# A minibinder against ClpS

The target is the bacterial ATP-dependent Clp protease adapter protein ClpS.

Target sequence: MSQNDQQGDVATQKKSKTKAQKPRLFKVIFHNDDYTTMEFVVRALEVIFNKSPAEATQIMLRIHKRGQGVAGVYSREVAETKVHQTKEWARQEGHPLMVTMEPE

Starting binder: QEKEFSESEIELFLFLLKIERRLDEIMDRYLKKNYSPEQAQYIKQYIRRGLRRILQRFLEELQ

A model of the two together, with the target as the first chain:
Amino acid sequence: MSQNDQQGDVATQKKSKTKAQKPRLFKVIFHNDDYTTMEFVVRALEVIFNKSPAEATQIMLRIHKRGQGVAGVYSREVAETKVHQTKEWARQEGHPLMVTMEPE
Amino acid sequence: QEKEFSESEIELFLFLLKIERRLDEIMDRYLKKNYSPEQAQYIKQYIRRGLRRILQRFLEELQ
């Protein structure tokens, strides 16, 4: 029953065992407003969020009817990137589109 | 969950998207020639808001 002893070992060791038991996923959410064009929203969903035209249509209609809609669900870093890209593109084209993210 | 939107609602939306795109093209050409950038943005916002109101109204009536 003797387990080993590691006394006297002062060398730094690599401890790369990060046990990510489950990836935390985040919803990216578009919020309805009266000024962002419907065309821009559909285009952003297709280009940045890789939605088919049919999916983008459904999401835009949800945004309009419910006040918001989920554009996609991603890891934290991917969601942050997509939020930034969408907001930057919206502002370049003069749209005030509000895009947020929250845990799923 | 069940289908959220009827085929008629989807067809109306796709039609209004085409209208919106054509209006944006026309507005960009006309407004740049005739108004300041600030005035042009103001007019475009009102027109865009009108299209959204039309969509809302028709979705309510086609249910």

All structures and effects on binding described here were computed, not measured.

Step 1. The mutation was Q to N at position 45, in the binder's second helix, where glutamine lay against target Y35. It was predicted to be tolerated, with no clear gain, so the starting design remained the incumbent. The shorter amide still reached Y35.

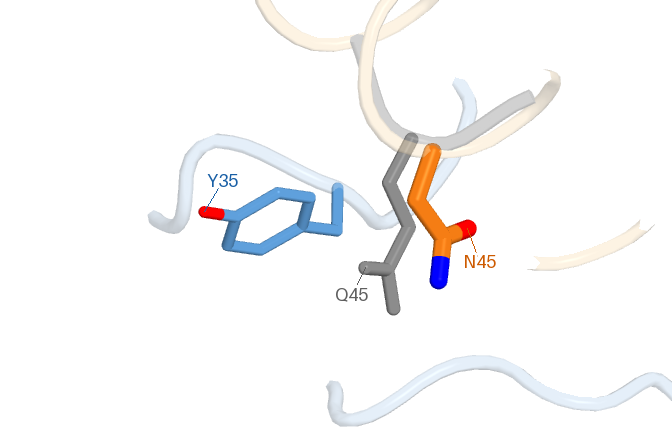
Q to N at position 45 beside target Y35, with the old side chain gray, the new one orange and target residues blue. Here and below, any dashes link polar atoms that lie close in one sampled model; a bond that most other predictions lack is treated as absent in the text.

Step 2. The binder's own Y35, a loop residue with no persistent target contact, was changed to F. The modelled interface improved, and this design became the incumbent. Phenylalanine made no lasting contact either, and binder R49 lost its salt bridge to target D34. The contacts did not explain the gain.

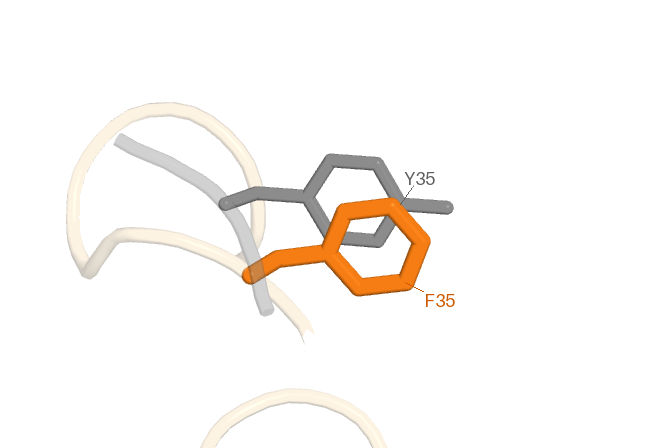
Y to F at binder position 35, with no target residue near enough to draw.

Step 3. Q to N at position 45 was tried on the new incumbent, where glutamine only grazed target Y35. This time the mutation was computed to be unfavorable, and it was dropped. Asparagine packed against Y35, binder R21 paired with target E39, and binder L55 met target L61, none of which accounted for the decline.

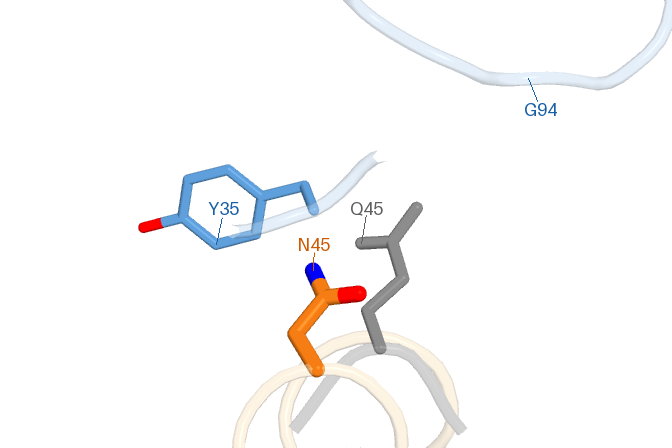
Q to N at position 45, with target Y35 and G94.

Step 4. E to N at position 20, in the first helix, replaced a glutamate that rested on target T37 and M38 and hydrogen-bonded to the backbone of M38 and E39. The variant was predicted to bind worse and was set aside. Asparagine only brushed T37 and E39, and the hydrogen bonds were gone. Glutamate's reach and charge probably suited the backbone NH groups exposed at the start of this target helix.

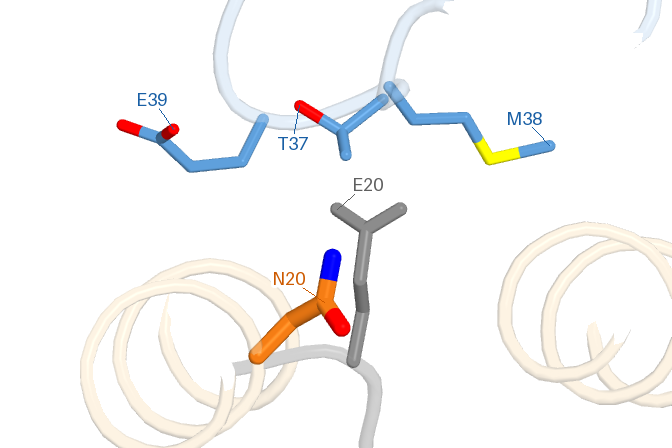
E to N at position 20, with target T37, M38 and E39.

Step 5. The mutation was R to K at position 52, in the second helix. Arginine had hydrogen-bonded to target N32, H64 and the backbone of D33 and T36, while touching D34, M38 and H64. The change was predicted to be advantageous and was carried forward. Lysine kept the backbone bonds and packed against T36 and M38. Elsewhere, binder E2, I10 and L14 gained contacts with target R62, T57 and P53, respectively, while binder F5 and F13 lost some. The compact ammonium group may have fitted among the loop's carbonyls more easily, letting the binder settle differently.

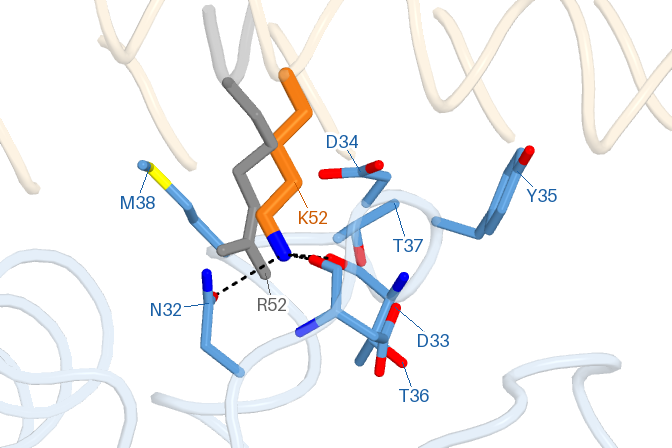
R to K at position 52, with target residues N32 through M38.

Step 6. R to N at position 21, in the first helix, removed an arginine that lay against target E39 and R43, forming a salt bridge with the former despite the latter's like charge. The modelled interface deteriorated, and the incumbent stood. Asparagine touched E39 but could not form the salt bridge, which was probably worth more than any relief from repulsion. The binder's N-terminal region also shifted: E4 replaced E2 as the partner of target R62, and I10 and L14 lost contacts.

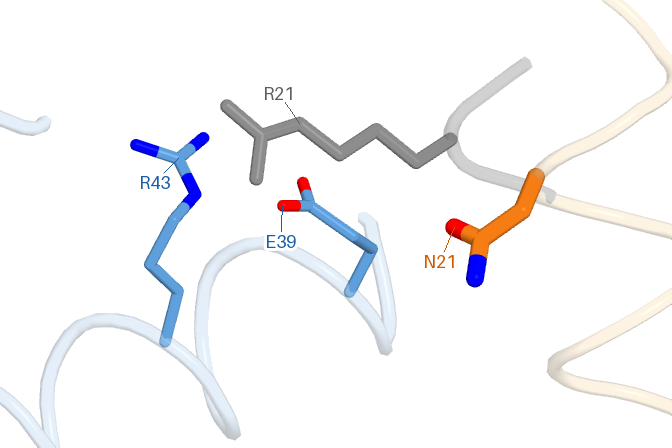
R to N at position 21, with target E39 and R43.

Step 7. Binder L17, in the first helix, sat against target M38, E39 and V42, and was mutated to N. This was predicted to be severely damaging and was not kept. Asparagine hydrogen-bonded to the backbone of E39 but gave up the packing, and the N-terminal shift recurred. A small polar group was likely a poor cover for the hydrophobic surface of M38 and V42.

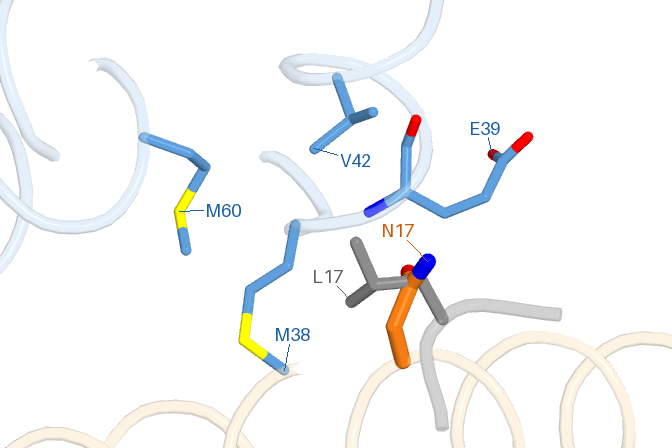
L to N at position 17, with target M38, E39, V42 and M60.

Step 8. E to W at position 2 altered the N-terminal loop, where glutamate touched target R62 and formed salt bridges with R62 and R66. The result was computed to be unfavorable, leaving the incumbent in place. Tryptophan made only a backbone hydrogen bond to target Q58. Binder E4 took over both arginines, but I10, L14 and L17 lost packing. The acid at position 2 may have helped hold the first helix in place.

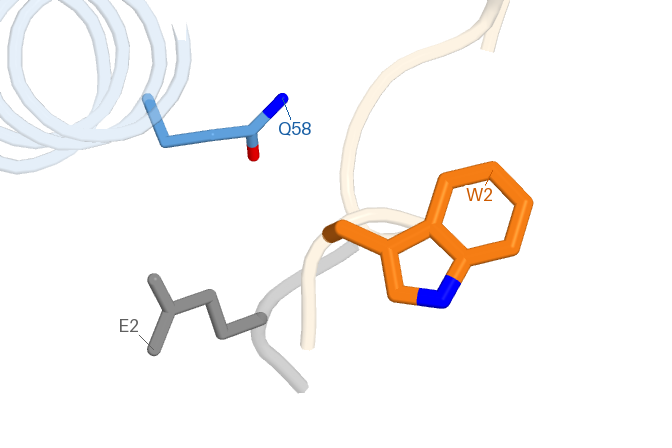
E to W at position 2 near target Q58, with the old binder superimposed on the new pose.

Step 9. Near the end of the second helix, L to R at position 59 replaced a leucine in contact with target M38 and L61. Predicted binding was worse, and leucine was retained. Arginine found no stable partner, and the N-terminal contacts shifted again. These nonpolar target residues presumably offered nothing to compensate a charge.

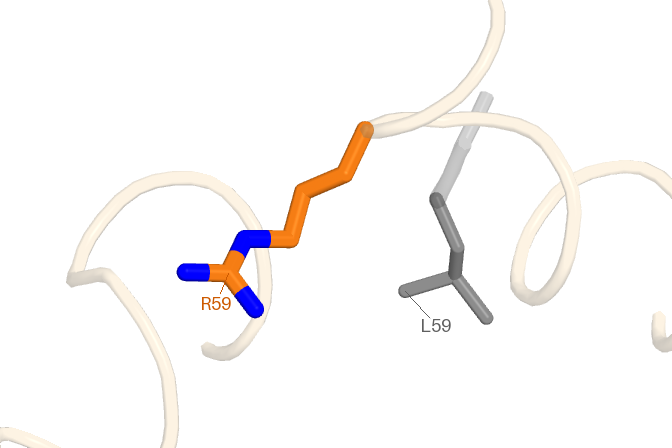
L to R at position 59, with the old binder superimposed on the new pose and no target residue near enough to draw.

Step 10. The mutation I to R at position 10 affected a first-helix residue nestled against target A54, T57 and Q58. The modelled interface deteriorated sharply, and the variant was discarded. Arginine touched only T57, while binder L14 and L17 lost hold of target P53 and V42. A compact, branched hydrophobe probably fitted this helix surface far better than a long, charged chain.

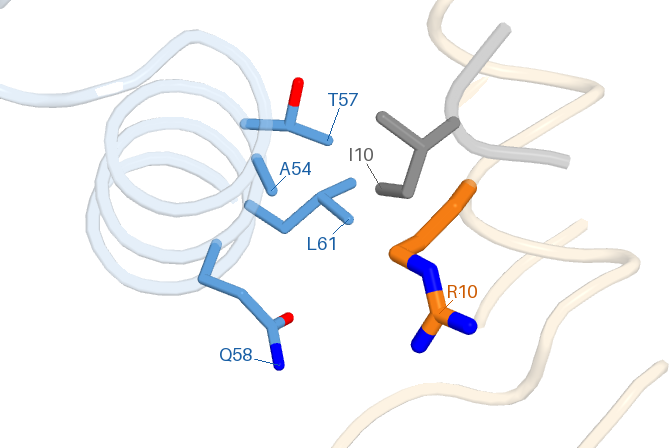
I to R at position 10, with target A54, T57, Q58 and L61.

Step 11. Q to E at position 63 changed the binder's last residue, which hydrogen-bonded to target K65. The mutation was computed to be about neutral, so the incumbent was unchanged. Glutamate formed a salt bridge with K65, but at a probably mobile, solvent-exposed terminus this may have been worth little more than the hydrogen bond.

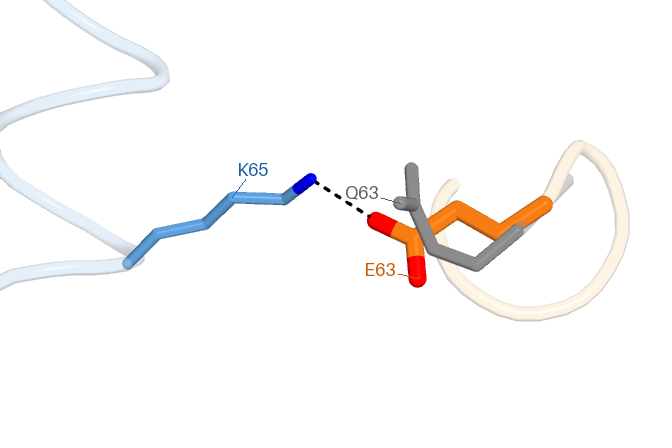
Q to E at position 63, with target K65.

Step 12. R to F at position 21 put an aromatic ring in place of the arginine that paired with target E39 and lay beside R43. The design was predicted to bind much worse and was dropped. Phenylalanine had no lasting contact, and binder L14 and L17 lost packing. Both replacements tried here removed the salt bridge, but asparagine at least still touched E39, which may explain its smaller penalty.

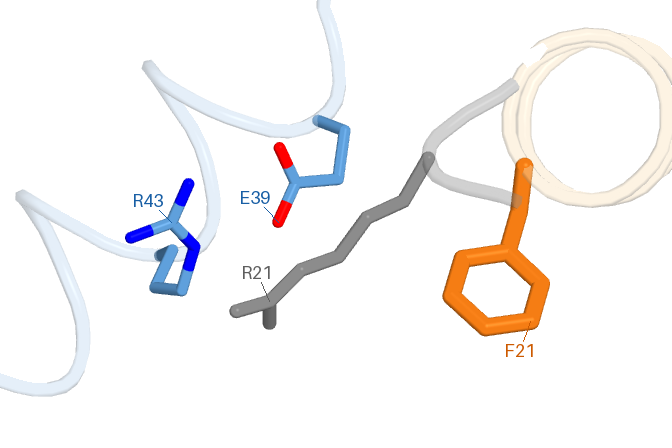
R to F at position 21, with target E39 and R43.

Step 13. K to Y at position 52 exchanged the lysine that hydrogen-bonded to the backbone of target D33 and T36 and touched T36 and M38. This was predicted to be damaging, and lysine stayed. Tyrosine packed against D34, M38 and H64 without making those bonds, and the N-terminal shift returned. Since arginine and lysine both bonded to the carbonyls, the site seemed to prefer a cationic donor to aromatic bulk.

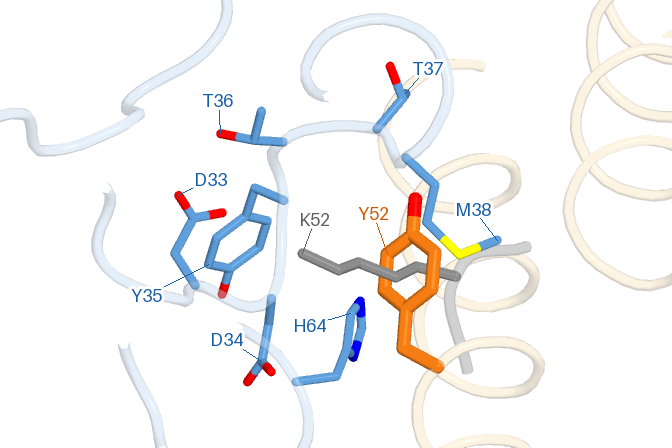
K to Y at position 52, with target D33 through M38 and H64.

Step 14. Binder L14, in the first helix, touched only target P53 and was mutated to Y. The change was computed to be favorable and gave a new incumbent. Tyrosine packed against V42, E46 and P53 and hydrogen-bonded to E46. Binder F13 regained target M38, while L59 lost it. The ring probably covered surface that leucine could not reach, with its hydroxyl suited to the acidic edge.

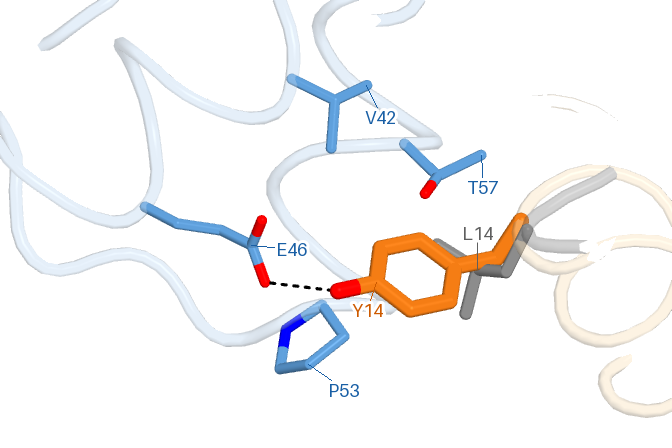
L to Y at position 14, with target V42, E46, P53 and T57.

Step 15. Q to N at position 45 was applied to this incumbent, whose glutamine rested on target Y35 and hydrogen-bonded to the backbone of G94. Predicted binding was essentially unchanged, and the mutation was not adopted. Asparagine kept Y35 but lost the bond to G94, suggesting that this bond contributed little.

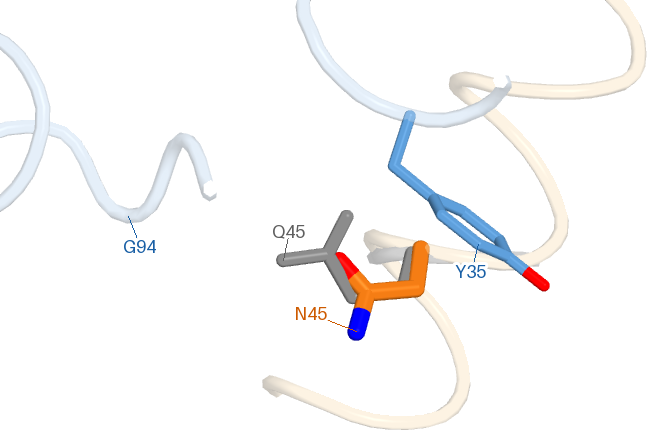
Q to N at position 45, with target Y35 and G94.

Step 16. D to E at position 24 lengthened a first-helix acid that just skimmed target T37. The variant was predicted to bind worse and was not kept. Glutamate made no persistent contact. Binder E20 lost its packing on T37 and its bond to the E39 backbone, and binder Q56 lost its bond to target H64. The longer acid may have disturbed E20, one helical turn away.

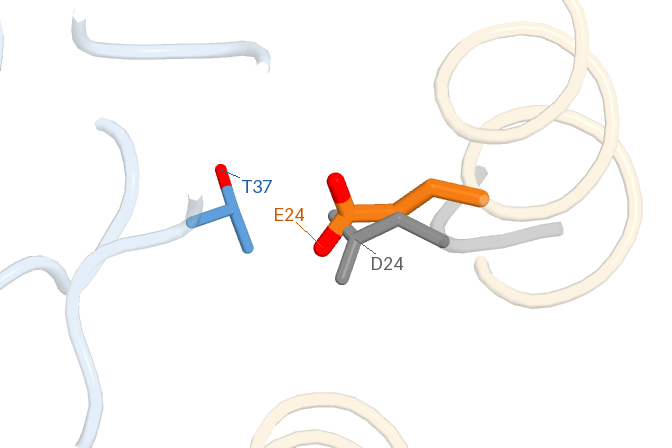
D to E at position 24, with target T37.

The best design was the incumbent from step 14, carrying L to Y at position 14, Y to F at position 35 and R to K at position 52. It was predicted to bind far better than the starting design, with a confidently modelled interface.

Final binder: QEKEFSESEIELFYFLLKIERRLDEIMDRYLKKNFSPEQAQYIKQYIRRGLKRILQRFLEELQ

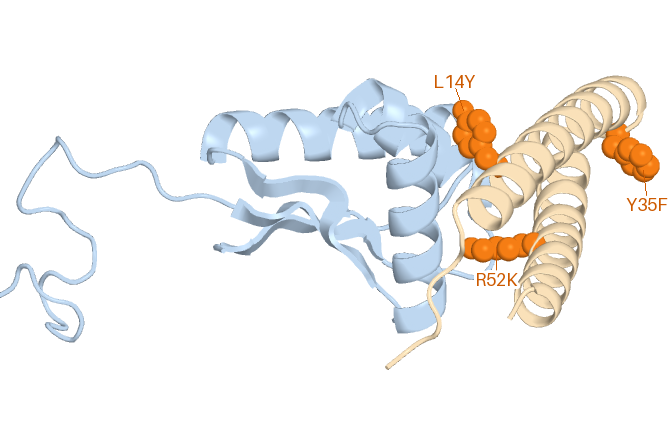
The final complex, with the target pale blue, the binder pale orange and side chains that differ from the start as orange spheres.

Overall, the predictions favored a hydrophobic first-helix face: I10 against target A54, T57 and Q58, L17 against M38 and V42, and Y14 spanning V42 and P53 while bonding to E46. On the second helix, they favored leucine at position 59 against target L61. Binder F13 and L55 also covered target M38, but were never varied.

Around this core, the models preferred glutamate at position 20 for the M38–E39 backbone, arginine at 21 for target E39, lysine at 52 for the D33 and T36 carbonyls, and an acid at 2 near target R66. They disfavored polar or charged replacements at positions 10, 17 and 59, aromatics at 2, 21 and 52, asparagine at 20 and 21, and a longer acid at 24. The changes tried at 45 and 63 brought no predicted gain, while phenylalanine at binder position 35 was favored without a steady target contact.